How does a helix get a grip on a surface made largely of loops and short stretches of strand? This site offers an aromatic ring, prolines and small hydrophobic side chains, mixed with acidic groups and exposed backbone. A binder has to cover the greasy parts without depriving the polar ones of their hydrogen bonds. The target is the cytotoxic translational repressor of a toxin-antitoxin stability system from Methanomicrobiales, possibly just one domain of it. Every structure and effect described here is computed, not measured.

The target sequence: MKVNIDRRALQYVNDLPEKDRRIVKQHLLKLEDPYTAPDVELLQNGHCRMHIAHSYTAFFDVMPGGIVNILEVMTIEEAHKRYKRFGK

The starting design, a helical minibinder of 84 residues: SYEEEAEMLVEMAKELLKMFNKLVKFMEEHPHHNHRQHVLLMLYNVKMLLSAMKSIAKKIGHEEVKKYIKKLEEAKKYLEKKLQ

Predicted complex (target, then binder):
């Protein structure tokens, strides 16, 4: 599948320390196959999330036509604060 | 047009079934992993595509749409059994 990433999410990833940046990018590439990607979850609102290296969360959508859209990347702590109401 | 929509939905079904077959192979190769979230995500998308294809099938006769509805129903049953 084709993986797209929101401009702001890409900037966040590119601004990470080198080690974290490399690890996050490697995991985001696994969303070329979201149905076998590690640590993914379907949320109640139809969006998906992936936990990365016990430190980061990526939010993404699986679109008809073979497209994955990465919407946001943040720390797990930030995700808990921001999206607690979406069923964790 | 309905014919253009039907052709688009058939191509989407082909892609989704390819991903389904990869998931089945992945689960067979990793039988001790927890695949519940992968199965739930695939089932969600299979159900959404089935709904759209069934809607177009009511409006026009289209042999490829009917064919892929059957294939997606089989995938749906497989995925539902995996969640039991």
């Amino acid at each position: 599948m084709k993986v797209n990433i929101d401009r702001r999410a890409l900037q966040y990833v590119n601004d990470l320390p080198e080690k974290d940046r490399r690890i996050v990018k490697q995991h985001l590439l696994k969303l070329e196959d979201p149905y076998t990607a590690p640590d993914v979850e379907l949320l109640q609102n139809g969006h998906c999330r992936m936990h990365i290296a016990h430190s980061y969360t990526a939010f993404f959508d699986v679109m008809p036509g073979g497209i994955v859209n990465i919407l946001e990347v943040m720390t797990i702590e930030e995700a808990h604060k921001r999206y607690k109401r979406f069923g964790k | 047009s309905y014919e253009e929509e039907a052709e688009m939905l058939v191509e989407m079904a082909k892609e989704l079934l390819k991903m389904f077959n990869k998931l089945v192979k992945f689960m067979e190769e990793h039988p001790h992993h927890n695949h519940r979230q992968h199965v739930l995500l695939m089932l969600y998308n299979v159900k959404m595509l089935l709904s759209a294809m069934k809607s177009i099938a009511k409006k026009i006769g289209h042999e490829e749409v009917k064919k892929y509805i059957k294939k997606l129903e089989e995938a749906k049953k497989y995925l539902e059994k995996k969640l039991q």

At the outset, the binder's first helix lays M12, L16, M19 and F26 across target M1, Y35, T36, P64 and G65. Its second helix supplies Q37, H38, L41, M42, Y44 and N45. Mutations always refer to the binder, and each step builds on the best design so far.

The first step is H38Q+M42Q. Binder H38 rests against target Y35 and T36 and hydrogen-bonds to the backbone of target A37, while binder M42 also leans on that tyrosine. Predicted binding strength for this variant is far lower than for the starting design, which stays in place. The model finds no reliable arrangement for the complex, so there are no new contacts to inspect. Glutamine can form hydrogen bonds, but it probably covers an aromatic ring less well than histidine or methionine does. The two mutations cannot be judged separately.

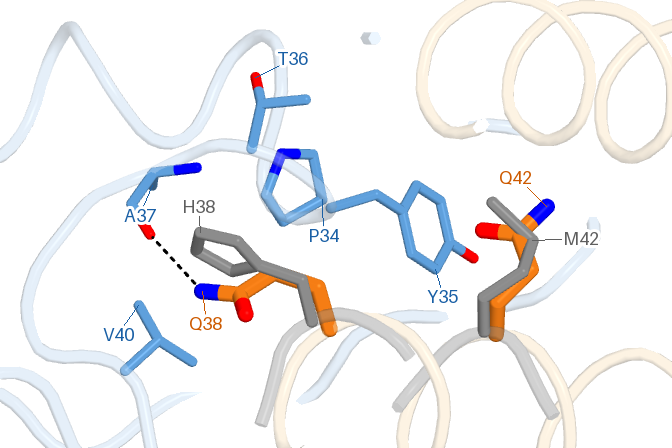
H38Q+M42Q beside target Y35, T36 and A37, with old side chains in gray, new ones in orange and target residues in blue. Here and below, any dashes link polar atoms that lie close in one sampled model; the discussion ignores those that don't recur across predictions.

Next comes Y2D+M48K, in the first and second helices. Neither binder Y2 nor M48 keeps a steady contact with the target. Compared with the starting design, the pair produces tighter predicted binding, and both mutations are carried forward. The new residues make no steady contact either. Elsewhere, binder N45 gains a hydrogen bond to the backbone of target V62 and settles against target P64, while binder L41 loses target P34. Replacing two hydrophobic side chains with charged ones may shift how the helices sit, though the contacts do not show which mutation matters or why.

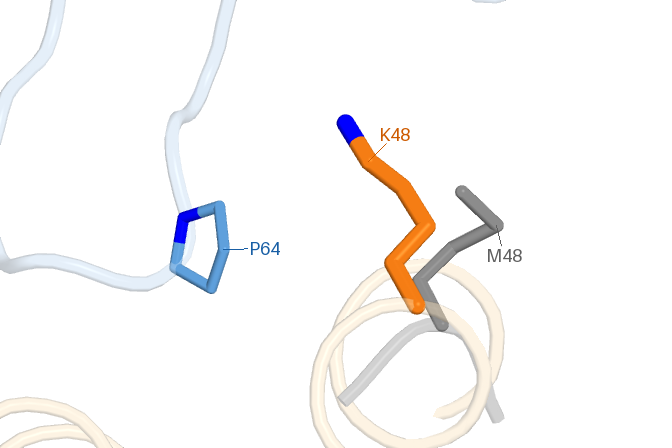
M48K near target P64.

In L23I+Y44E, binder L23 only grazes target Y35 and T36, whereas binder Y44 lies against target L42 and G46. The predicted verdict on binding is strongly unfavorable, and the pair is dropped. Binder I23 just brushes target Y35, binder E44 hardly reaches target L42, and binder N45 loses its backbone hydrogen bond. A carboxylate is probably a poor substitute for a ring lying over leucine and glycine. Isoleucine, which branches close to the backbone, could also disturb the first helix.

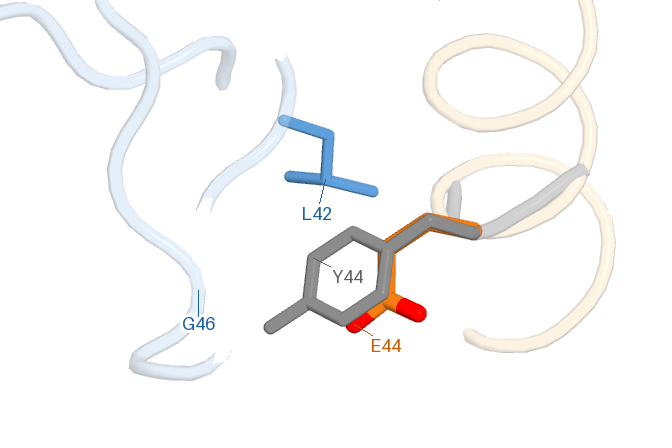
Y44E with target L42 and G46.

F26T+H38M changes two neighbors of target T36. Binder F26 rests on it, and binder H38 touches both it and target Y35 while bonding to the target A37 backbone. The model suggests that this pair hinders recognition of the target, so it is set aside. Binder T26 keeps only a glancing contact with the threonine. Binder M38 touches target Y35 and V40, but its side chain cannot replace histidine's hydrogen bond. A new salt bridge between binder K22 and target D33 apparently does not make up for these losses.

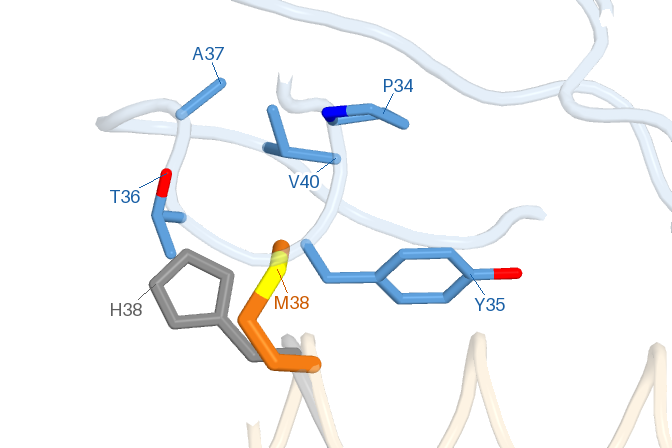
H38M among target Y35, T36, A37 and V40.

The following step is M19Y+Q37Y. Binder M19 sits against target M1 and Y35. Binder Q37 lies along target V40 and E41 and hydrogen-bonds to the backbone of target L42. The modeled complex suggests looser binding than for the best design so far, and neither mutation is kept. Binder Y19 actually adds a hydrogen bond to the target M1 backbone and a contact with target D33, and binder L41 regains target P34. However, binder Y37 touches only target E41, and binder N45 loses its hold on target V62 and P64. The backbone bonds lost along the second helix seem the likelier cause, since a rigid ring cannot readily copy the reach and bonding of an amide.

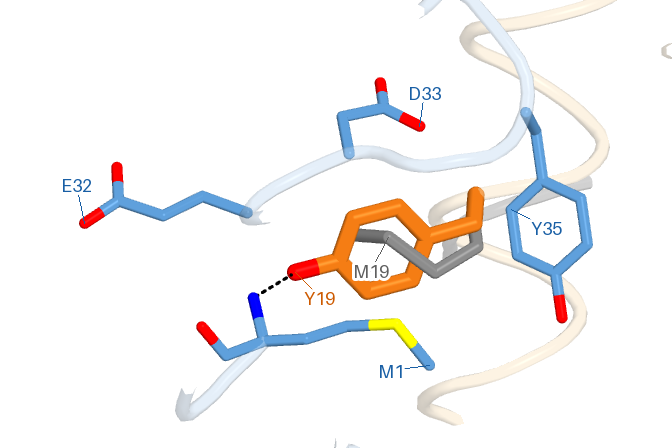
M19Y with target M1, E32, D33 and Y35.

M19R+F26H alters two positions on the first helix, where binder M19 touches target M1 and Y35 and binder F26 touches target T36. Binding strength is predicted to be higher than for the best design so far, and both mutations join Y2D+M48K. Binder R19 and H26 keep their predecessors' partners. Around them, binder K22 forms a salt bridge with target D33, binder L16 reaches target P64, and binder L41 recovers target P34. Arginine's long stem can pack much as methionine does, and its charge may suit the acidic target E32 and D33 nearby, although it makes no salt bridge itself. Histidine keeps a flat ring on the threonine while adding polarity. The credit belongs to the pair.

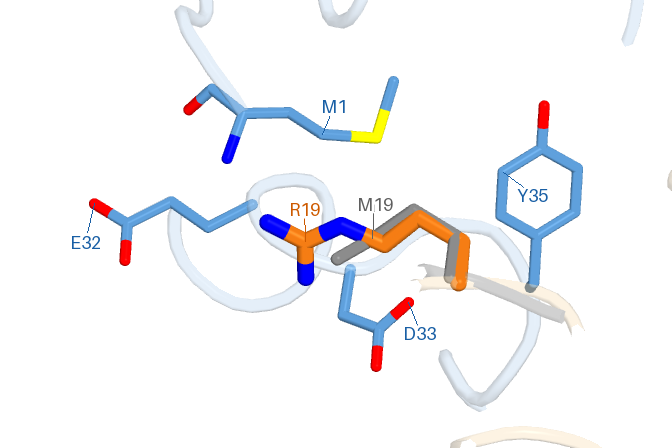
M19R with target M1, E32, D33 and Y35.

L40K+Y44F involves two residues near target L42. Binder L40 only skims it, while binder Y44 covers it and target G46. Compared with the best design so far, the pair produces about equivalent predicted binding and is not adopted. Binder F44 keeps both contacts and binder K40 remains marginal, though binder Q37 slips off target V40. This suggests that the ring at position 44 matters more than its hydroxyl.

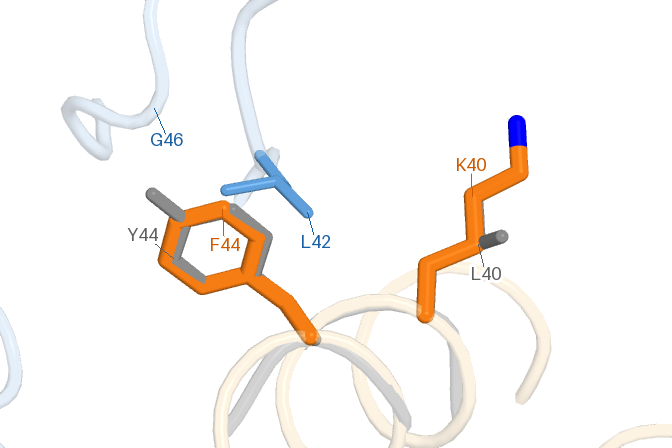
L40K+Y44F beside target L42 and G46.

In M8K+L40K, binder M8 has no lasting contact with the target, and binder L40 again only skims target L42. The computed verdict on binding is neutral, so the best design so far is unchanged. Binder K8 stays clear of the target and K40 stays at the rim. Both lysines can presumably leave their charges in water.

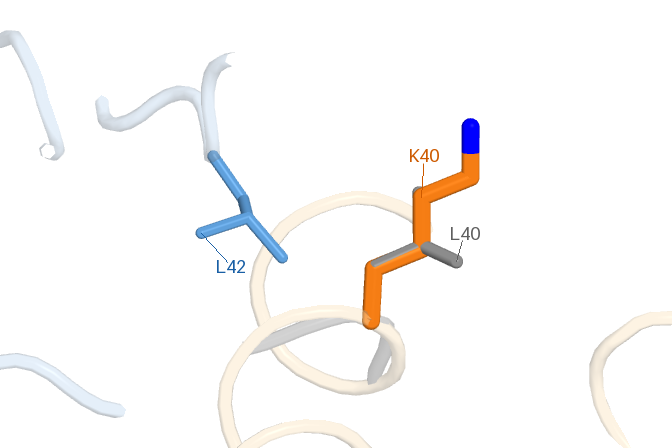
L40K near target L42.

S1N+Y68F changes the binder's first residue and a tyrosine in its third helix, neither of which touches the target consistently. The model suggests no real effect on recognition, and the pair is left behind. The replacements also stay out of contact, as one might expect of conservative changes away from the interface.

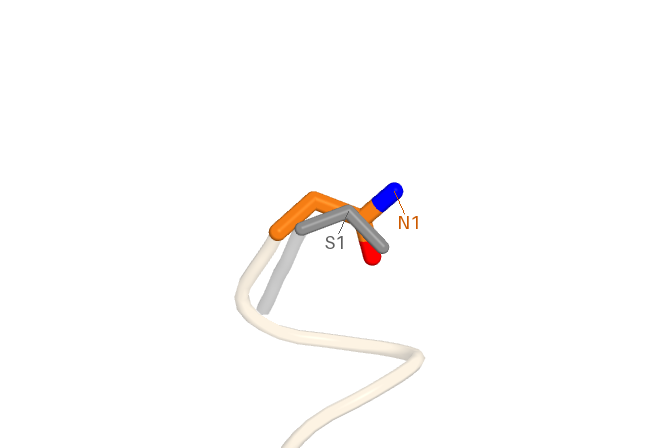
S1N, with no target residue close enough to be drawn.

With Y44R+L49A, the mutations fall on binder Y44, which covers target L42 and G46, and binder L49, which lightly touches target P64. The modeled complex suggests that they loosen binding, and they are not kept. Binder R44 contacts target G46 and hydrogen-bonds to its backbone but leaves target L42. Binder A49 makes no steady contact, and binder L16 loses target Y35. As with glutamate at position 44, uncovering the target's leucine may be costly, even with a hydrogen bond in exchange. The shortening at position 49 could contribute too.

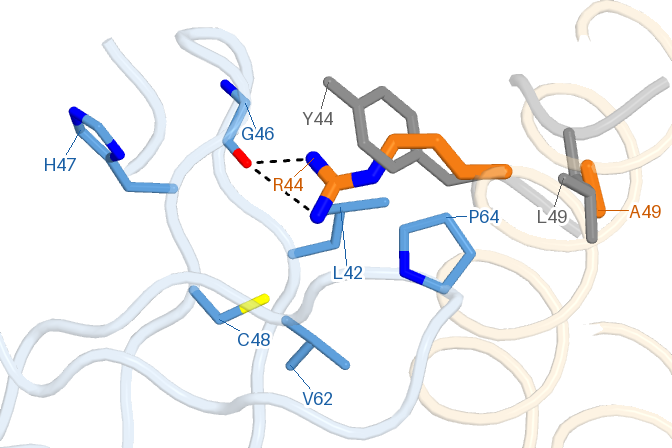
Y44R+L49A with target L42, G46, V62 and P64.

M12E+S55E introduces two glutamates. Binder M12 lies over target P64 and G65, and binder S55 has no steady partner on the target. Predicted binding strength is lower than for the best design so far, which stands. Binder E12 keeps the proline but loses the glycine, and E55 stays out of contact. Binder L16, R19 and Q37 also lose target P64, M1 and V40, respectively. Position 12 is the likelier source, because a proline-glycine turn offers little to compensate a charge pulled out of water.

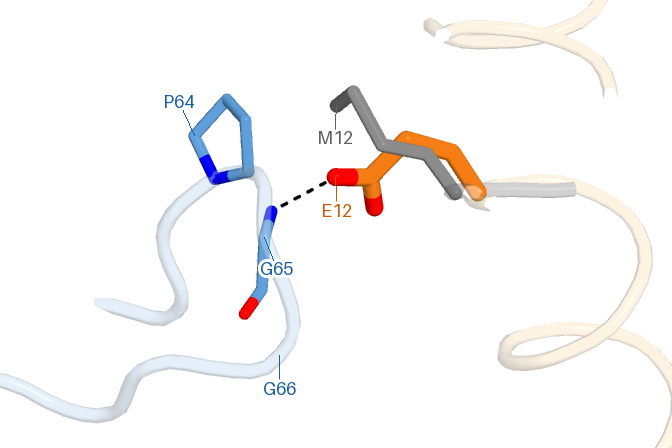
M12E beside target P64, G65 and G66.

Now take R19Q+L41Y. Binder R19 touches target M1 and Y35, and binder L41 nestles among target P34, Y35, C48 and V62. Against the best design so far, the pair produces much looser predicted binding and is discarded. Binder Q19 keeps the same partners. Binder Y41 gives up target P34, adds target L42 and F60, and hydrogen-bonds to the target V62 backbone. Meanwhile binder M12 loses target G65, binder L16 loses target P64, and binder H38 loses a hydrogen bond to the target Y35 backbone. The larger ring plausibly wedges the helices out of position, so a residue can gain contacts while the interface suffers. Losing the charge at position 19 may add to the cost.

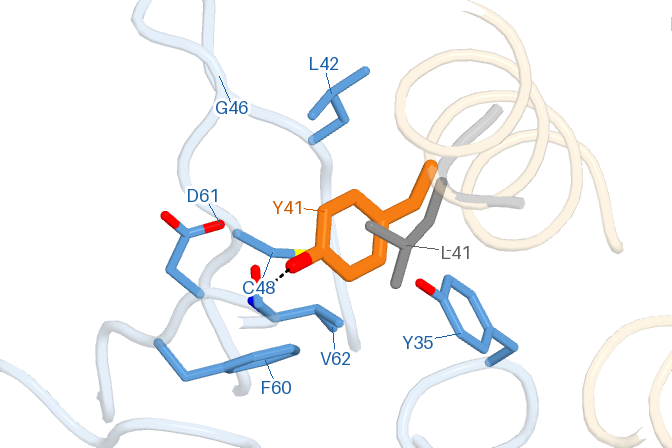
L41Y among target Y35, L42, C48, F60 and V62.

L23F+K48Y places rings at two lightly engaged positions. Binder L23 brushes target Y35 and T36, and binder K48 brushes target M63 and P64. The predicted verdict is strongly unfavorable, and neither mutation goes forward. Binder Y48 now rests on target P64, but binder F23 only grazes target Y35. Binder L16 loses both of those target residues, and binder Q37 loses target V40. Extra bulk at either position may displace the first helix.

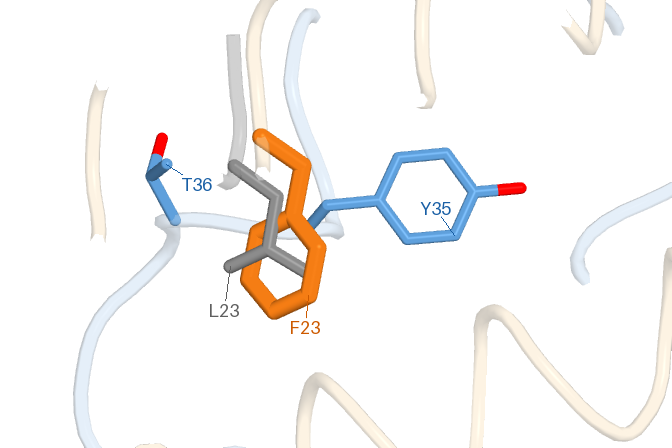
L23F near target Y35 and T36.

In M12V+L23H, the residues replaced are binder M12, on target P64 and G65, and binder L23, at the fringe of target Y35 and T36. The model suggests that the pair greatly hinders recognition, and it is dropped. No dependable binding arrangement emerges. Valine may be too short to cover the turn. Leucine 23 may support the binder's own packing, which would fit the setbacks with isoleucine and phenylalanine as well, though each came with another mutation.

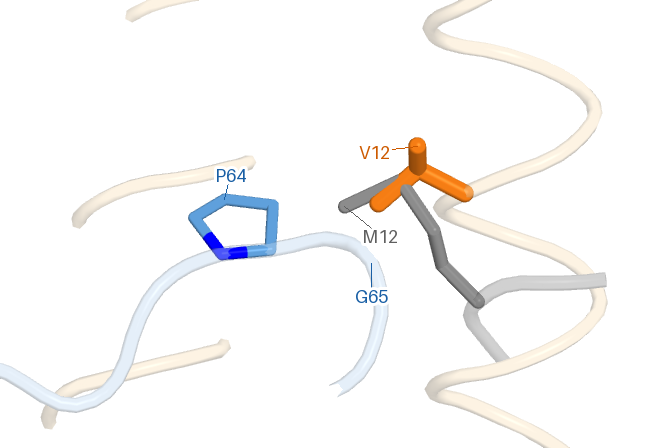
M12V beside target P64 and G65.

M12A+L41T shortens binder M12, over the same turn, and binder L41, amid target P34, Y35, C48 and V62. The modeling suggests far looser binding, so the best design so far remains. The binder cannot be placed with confidence. Removing hydrophobic bulk from both helices probably leaves too little to seat them, but the share of each mutation is unknown.

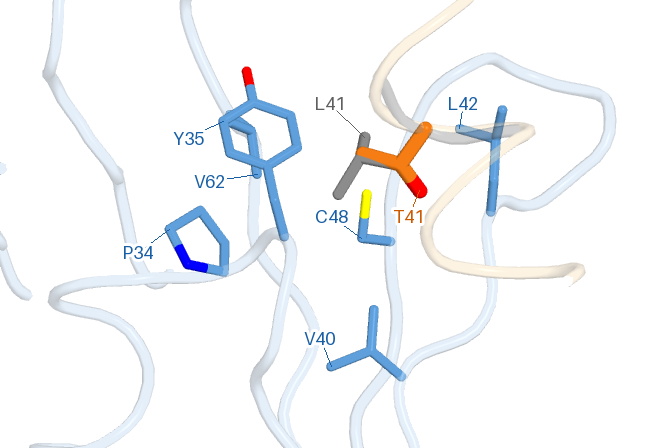
L41T laid onto the earlier design's pose, with target P34, Y35, C48 and V62.

E15K+Y44F reverses the charge of binder E15, which lightly touches target M1, P64, G65 and G66, and removes the hydroxyl of binder Y44, which covers target L42 and G46. Predicted binding strength is far lower than for the best design so far, and the pair is rejected. The model settles on no trustworthy complex. Since Y44F was tolerated alongside L40K, suspicion falls on E15K. The glutamate's faint contacts do not explain so large an effect.

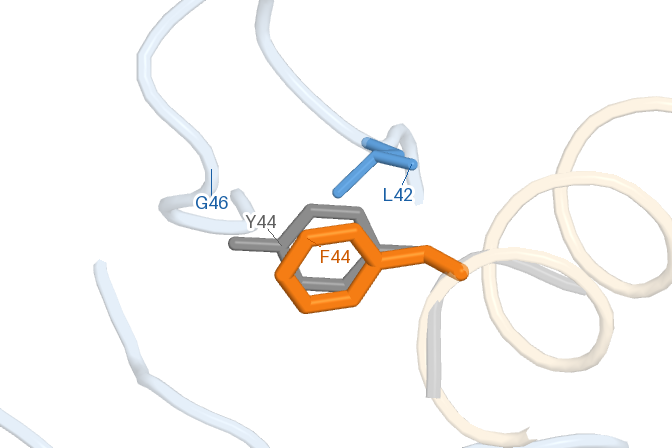
Y44F laid onto the earlier design's pose, with target L42 and G46.

The best design overall carries Y2D+M19R+F26H+M48K. It is predicted to bind far better than the starting design, with a confidently modeled interface.

Its sequence: SDEEEAEMLVEMAKELLKRFNKLVKHMEEHPHHNHRQHVLLMLYNVKKLLSAMKSIAKKIGHEEVKKYIKKLEEAKKYLEKKLQ

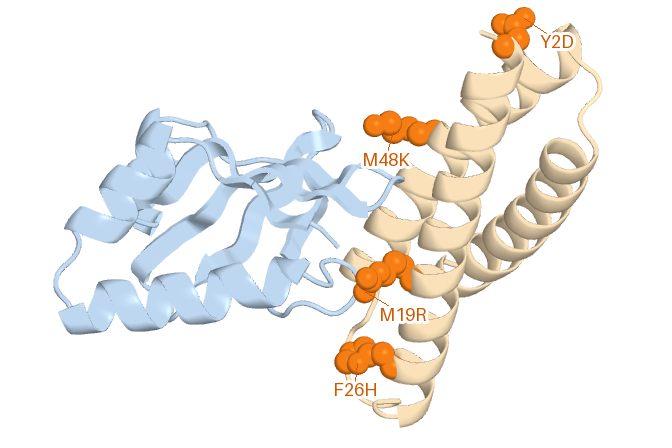
The final complex, with the target in pale blue, the binder in pale orange and the side chains that differ from the start as orange spheres.

For this target, the predictions favor close hydrophobic packing around Y35, supported by hydrogen bonds to exposed backbone. In the binder, that means a leucine-sized side chain at 41, L16 and M42 against the target's tyrosine, a long nonpolar residue at 12 over target P64 and G65, and an aromatic ring at 44 over target L42 and G46. Binder Q37, H38 and N45 supply the backbone hydrogen bonds. Near target D33 and T36, the predictions favor binder R19 and H26 together, with K22 forming the salt bridge. Binder positions 2 and 48 do well as a charged pair, and 8 and 40 tolerate lysine.

The predictions argue against charge at binder positions 12 and 44, shortening 12, enlarging or shrinking 41, and giving up the bonds made by 37 and 38. They also favor leaving binder E15 and L23 alone, however little these touch the target. Because every mutation came with a partner, the advice for any single position remains an inference.